Nanobody mutants against a head-tail joining protein

The target was the head-tail joining protein from Phyllobacteriaceae.

Target sequence: MAKSPLDAMKAQIAKGFKGKLRKGMIRRMVPGTGVDDFGDPVGMVPADFSFEGIRESFDASWAASAGIPSTDVGILVLLGSTAVEPKQGDTVQIEGMWHQVRRVLDIDPAGASMRLQAYEVSAP

Starting nanobody: EVQLQASGGGFVQPGGSLRLSCAASGAIFRLSIMGWFRQAPGKEREFVSAIVRGFDDDHYYADSVKGRFTISRDNSKNTVYLQMNSLRAEDTATYYCAWDDFLSSSSEFRYWGQGTQVTVSS

Predicted starting complex, target first:
Amino acid sequence: MAKSPLDAMKAQIAKGFKGKLRKGMIRRMVPGTGVDDFGDPVGMVPADFSFEGIRESFDASWAASAGIPSTDVGILVLLGSTAVEPKQGDTVQIEGMWHQVRRVLDIDPAGASMRLQAYEVSAP
Amino acid sequence: EVQLQASGGGFVQPGGSLRLSCAASGAIFRLSIMGWFRQAPGKEREFVSAIVRGFDDDHYYADSVKGRFTISRDNSKNTVYLQMNSLRAEDTATYYCAWDDFLSSSSEFRYWGQGTQVTVSS
Repeated sequence: MAKSPLDAMKAQIAKGFKGKLRKGMIRRMVPGTGVDDFGDPVGMVPADFSFEGIRESFDASWAASAGIPSTDVGILVLLGSTAVEPKQGDTVQIEGMWHQVRRVLDIDPAGASMRLQAYEVSAP
Repeated sequence: EVQLQASGGGFVQPGGSLRLSCAASGAIFRLSIMGWFRQAPGKEREFVSAIVRGFDDDHYYADSVKGRFTISRDNSKNTVYLQMNSLRAEDTATYYCAWDDFLSSSSEFRYWGQGTQVTVSS
């Protein structure tokens, strides 16, 4: 069976958008390998995971109705481009700026992408 | 979750014009693809037109409607329009509005509105 015209159109659109993707880094603090005298973990260390995505503004109508702080931005993450699913508590570097993930806004049911609400912070 | 409301269908004589509207709510990001599909009884749903939101305006049309239909959008209202001119009997169909992000791995649009009927007959 021939592929649908929709597949061809989406491939064309994706080609045009390829130059808009940026490389970034997800940083998550995880337990280190150190232990105390009782064998319990001590210390937290960063674990970094690369990703591709887009830093973008929110839809103005949605943001107004949801009460989104003006300092917040959206970050689109291609899940196939990274080893981890970003979450609240992670920091994310994209376009040269570090961001604190405030929350996950959306996860594509097909697993292709997810969208984050985040705000700029100093480098961790 | 994106919700879509399509409207503007009706009855028209050949050569006439109609303008369809599709209002989206619940879209979180500006980056998206919105489009129109149509389905006549006994036929498969077919692509009509699409527009990319969030970058430069990219417009796409099926060959059968190119030059007669124009897709546009109103960024302030999160609404797309399909201006249908020089309508023909073969344009008779239920027209569906759809929304998707361009990075989806799916071959289908993610969200669909209820159809609006367009009937072209003498």

All structures and binding outcomes here were predicted by computation, and none was measured.

The first mutant was F29K, in the binder's CDR1, where the phenylalanine had rested against target residues F58, G74, L105 and R115. Its predicted effect on binding was unfavorable, and the starting design was kept. The mutant could not be placed reliably on the target, so the lysine's contacts were unknown. A flexible, charged chain was probably a poor substitute for a ring beside the target's F58 and L105, and the nearby R115 may have repelled it.

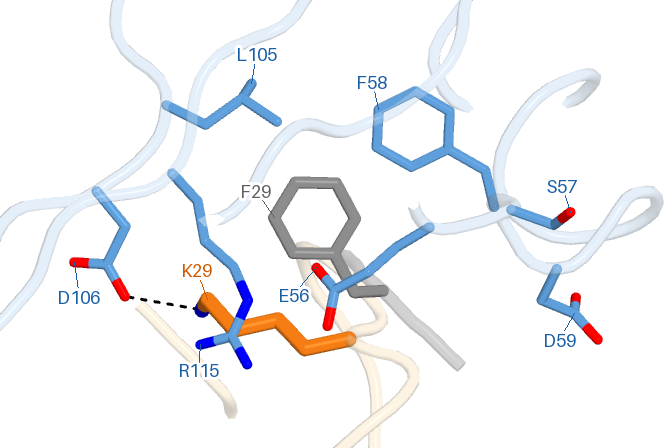
F29K near target F58, L105 and R115, with the old side chain in gray, the new one in orange and target residues in blue. The close-ups each come from a single predicted structure, whose polar contacts are dashed; the discussion ignores those that don't recur across predictions.

F102E/R110N changed two CDR3 residues. Binder F102 had leaned on the target's helical residues I13 and F17, while binder R110 had formed a salt bridge with target D106 and touched P109. The double substitution reduced predicted affinity and was dropped. No trustworthy pose emerged. Putting a carboxylate against a hydrophobic patch and removing a charge pair were both plausible costs, but they could not be separated.

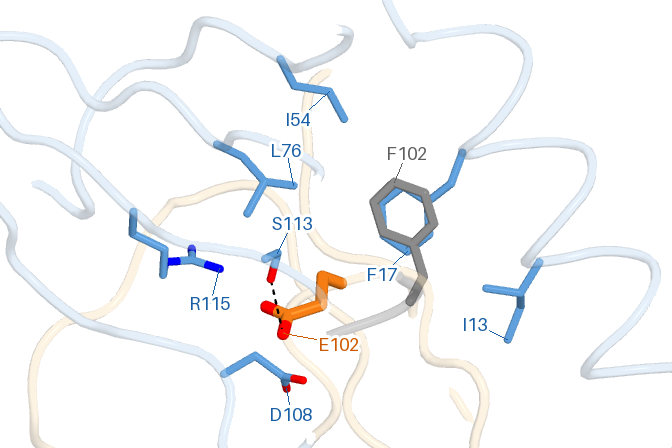
The F102E swap, with target I13, F17, I54 and L76 among the surrounding residues.

F109Y added a hydroxyl to a CDR3 ring that had lain against target L6 and M9. The swap seemed to diminish affinity in the model, and F109 stayed. The binding geometry was too uncertain to read. One possibility was that these nonpolar helix residues offered the hydroxyl no good partner to replace the water it would shed.

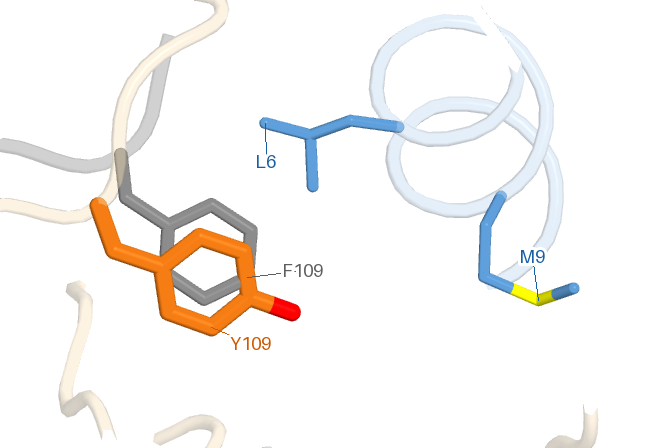
F109Y beside target L6 and M9.

D100E lengthened the CDR3 acid that had formed a salt bridge with target K10. Its computed effect on binding was essentially null, so D100 was retained. The glutamate made the same bridge, which suggested that the flexible lysine could meet a negative charge at either reach.

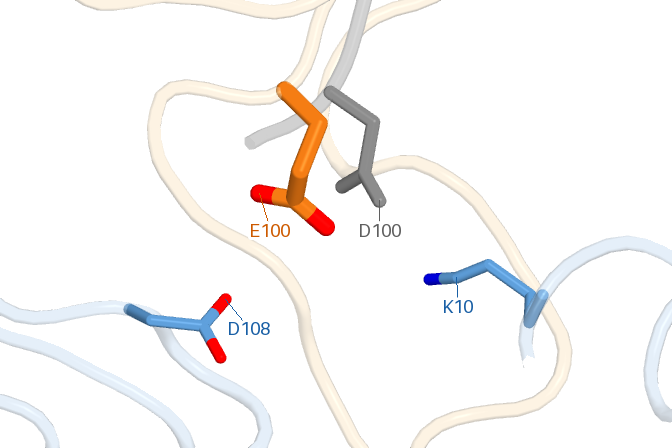
D100E with target K10 and D108.

G26N/R110K paired a swap in CDR1 with one in CDR3. Binder G26 had only grazed target W62, and binder R110 had held its salt bridge to target D106 and its contact with P109. The substitutions were about neutral for predicted affinity and were not carried forward. N26 still just brushed W62, while K110 made no lasting contact with the target. The arginine's bridge therefore looked dispensable, hinting that F102E had been the greater burden in the earlier pair, although position 110 was not changed alone in either case.

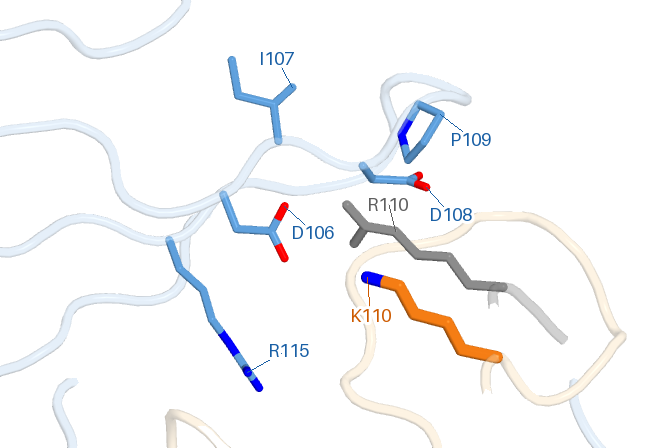
The R110K swap near target D106, D108 and P109.

D101L put a nonpolar side chain in place of the CDR3 aspartate that had formed a salt bridge with target R115. It seemed to enhance modelled affinity, and this mutant became the best design so far. The leucine lay against target D106 and R115. Contacts also appeared in and beside CDR1, where binder S25 met target W62, binder F29 met target D106, and binder R30 met target D59. The old bridge may have been worth little because it held an acid close to the target's own D106. Leucine could cover the nonpolar parts of both charged residues without that repulsion.

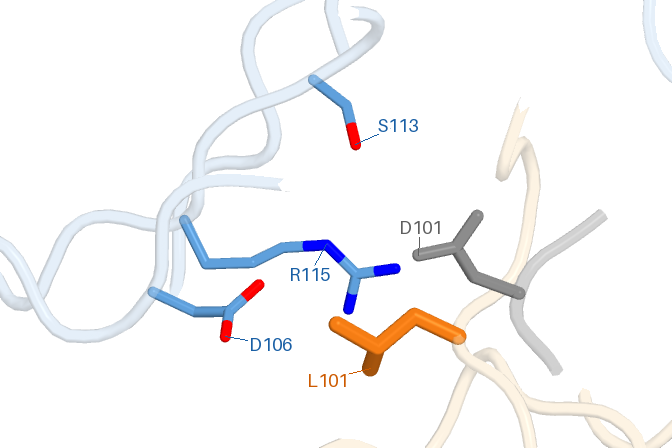
D101L with target D106, S113 and R115.

L31M/L101N was built on that design. In CDR1, L31 had touched target I54 and E56 and made a backbone hydrogen bond to E56, while binder L101 had covered target D106 and R115. The predicted effect on binding was strongly unfavorable, and both leucines stayed. M31 touched target F17 and I54, with backbone hydrogen bonds to E56 and R115, and N101 traded the leucine's packing for a backbone hydrogen bond to R115. Binder A27 reached target W62, and binder F102 reached target L76 and S113. However, binder S25 left W62, and binder I28 lost both its contact with target F58 and its main-chain hydrogen bond with D59. A displaced CDR1 and lost nonpolar cover at 101 probably outweighed the new contacts, though neither swap could be blamed alone.

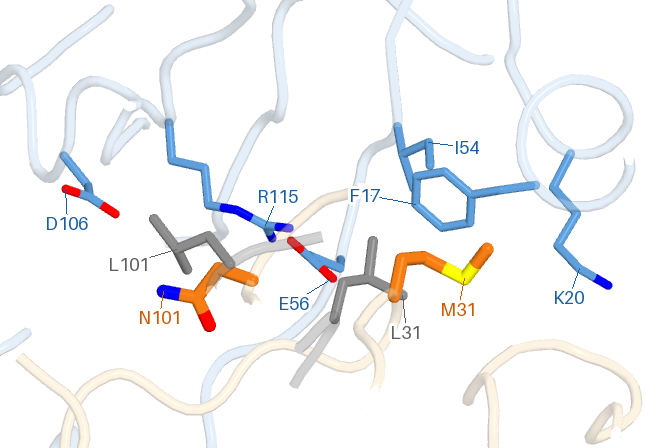
L31M/L101N among target F17, I54, E56, D106 and R115.

F29Y added a hydroxyl to the CDR1 ring, which by then sat against target F58, L105, D106 and R115. The substitution lowered expected affinity and was set aside. The tyrosine kept the other neighbors but lost F58. Binder S25 again parted from target W62, and binder I28 from target F58 and the D59 backbone, while binder L103 picked up target A14. Making room for the hydroxyl apparently shifted CDR1, so being aromatic was not enough at this position.

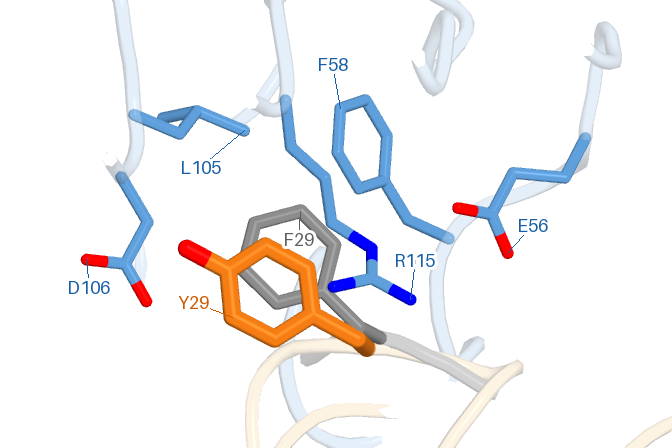
F29Y with target F58, L105, D106 and R115.

F102L/L103G made two adjacent CDR3 residues smaller. F102 had touched target I13 and F17 and made a backbone hydrogen bond to R115, and L103 had rested on target F17 and L76. The pair seemed to raise predicted affinity and joined D101L in the best design so far. L102 kept the F17 contact and the bond to R115, whereas G103 only skimmed target F17, A112 and S113. Backbone hydrogen bonds formed from binder R30 to target E56 and from binder L31 to target R115, and binder S104 gained a hydrogen bond to target D108. Less bulk and a freer backbone may have let the loops settle closer while position 102 stayed hydrophobic. The gain could be assigned only to the pair.

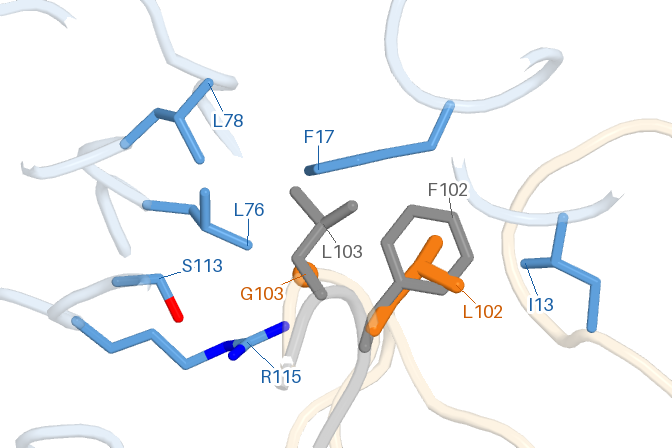
F102L/L103G near target I13, F17, L76, S113 and R115.

I33V trimmed a carbon from the CDR1 residue that had touched target I13. Its predicted effect on binding was close to null, and I33 was kept. The valine touched target M9 instead. Binder V52, F55 and L101 gained contacts with target M9, G16 and D106, respectively. Meanwhile binder F47 lost target M9, binder Y60 lost target I13, and binder S106 lost its backbone hydrogen bond to target K10. The gains and losses appeared to cancel.

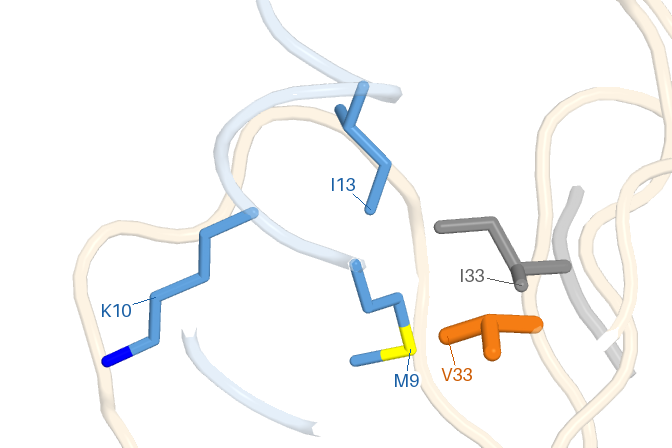
I33V beside target M9, K10 and I13.

F29R placed an arginine where the CDR1 phenylalanine had nestled among target F58, L105, D106 and R115. The substitution sharply reduced computed affinity and was discarded. Modelling gave no dependable arrangement of the complex. As with lysine, the likely trouble was a positive charge in a partly hydrophobic site next to target R115, with the neighboring D106 apparently unable to compensate.

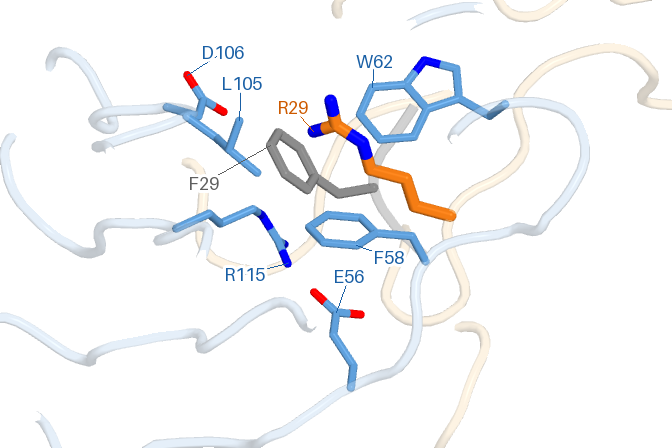
F29R with target F58, W62, L105, D106 and R115.

F109T replaced the CDR3 ring, then in contact with target M9 and K10, with a small polar side chain. It seemed to diminish predicted affinity greatly, so F109 remained. The pose was too uncertain to assign contacts. Threonine was probably too short and polar to cover this part of the target helix. Together with the tyrosine result, that pointed to a need for a large, fully nonpolar group.

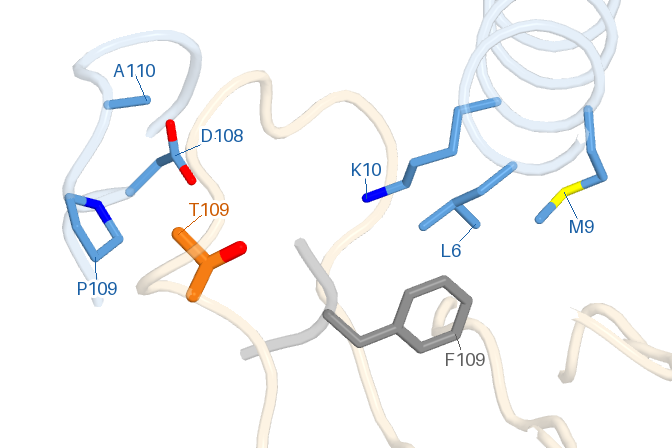
F109T laid onto the earlier design's pose, near target L6, M9, K10 and P109.

S105G removed the side chain of a CDR3 serine that had made only glancing contact with target D108, A110 and A112. Its predicted effect on binding was favorable, and the swap was added to the best design so far. G105 made a backbone hydrogen bond to target D108. Glycine's small size and wider range of backbone angles likely let the main chain approach this target loop.

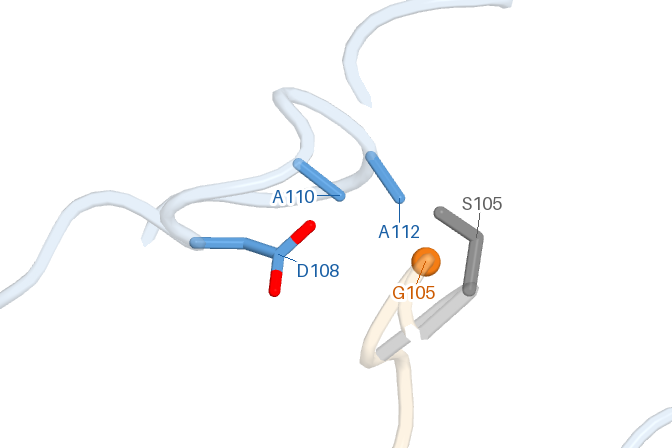
S105G with target D108, A110 and A112.

L31I/G105S moved the branch point of a CDR1 side chain and restored the CDR3 serine. L31 had touched target I54 and E56, with backbone hydrogen bonds to E56 and R115, and G105 had bonded to target D108. The substitutions reduced modelled affinity by a large margin, and neither was kept. I31 held on to E56 but lost I54 and the bond to R115, while S105 went back to glancing contacts without the D108 bond. Undoing the glycine presumably explained part of the drop. Isoleucine's branching next to the backbone may have added to it, but L31I was not tested alone.

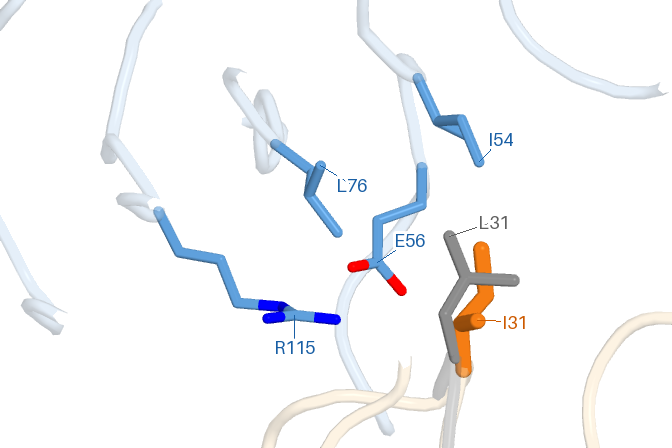
The L31I swap near target I54, E56, L76 and R115.

S106M put a long nonpolar side chain at the CDR3 position that had made a backbone hydrogen bond to target K10. It seemed to leave predicted affinity about where it was, and S106 stayed. The methionine lay against target P109 and A110, and the bond to K10 was gone, in what looked like an even trade.

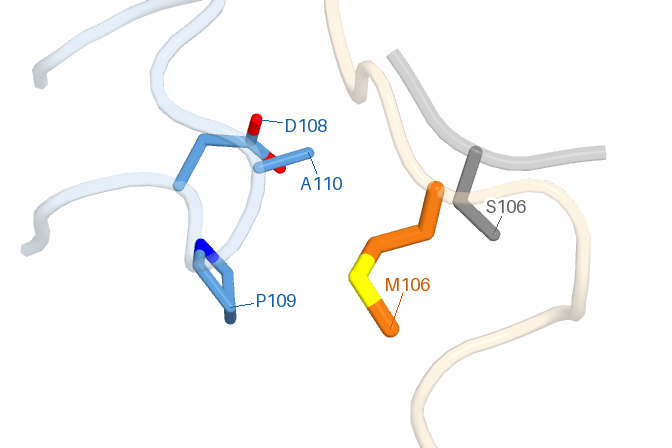
S106M beside target D108, P109 and A110.

The best design overall was D101L/F102L/L103G/S105G. It was predicted to bind far better than the starting nanobody, and its interface was modelled with confidence.

Final sequence: EVQLQASGGGFVQPGGSLRLSCAASGAIFRLSIMGWFRQAPGKEREFVSAIVRGFDDDHYYADSVKGRFTISRDNSKNTVYLQMNSLRAEDTATYYCAWDLLGSGSSEFRYWGQGTQVTVSS

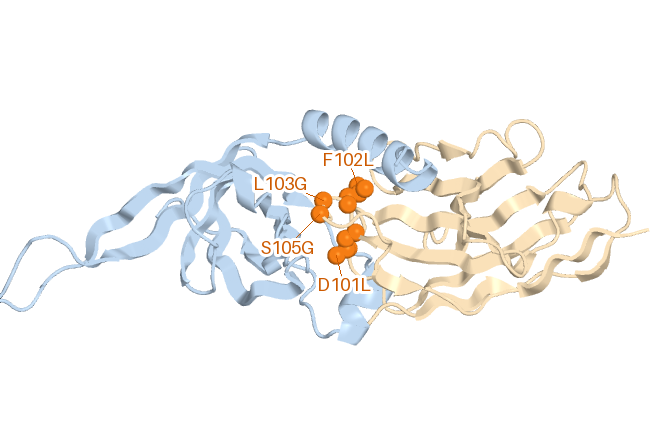
The whole final complex, with the target in pale blue, the binder in pale orange and the side chains that differ from the start as orange spheres.

The predictions favored a binder that kept its CDR1 anchors. Position 29 did best as phenylalanine against target F58, L105, D106 and R115. Leucine at 31 touched target I54 and made backbone hydrogen bonds to E56 and R115, and binder I28 paired its main chain with target D59. On the target's helical side, the preference was for phenylalanine at binder 109 against M9. Binder F37, F47 and Y60 also covered that helix, though they were never varied.

In CDR3, the predictions favored an acid of either length at 100 for target K10, leucine at 101 against target R115, and leucine at 102 against target F17 in combination with glycine at 103. That glycine and the one at 105 ended up making backbone hydrogen bonds to target S113 and D108, respectively. Binder positions 26, 33, 106 and 110 tolerated some change without gain. The changes to avoid for predicted binding were a positive charge or hydroxyl at 29, a hydroxyl-bearing side chain at 109, and serine in place of glycine at 105. Evidence from paired swaps also argued, less firmly, against polar residues at 101 and 102 and against reshaping L31.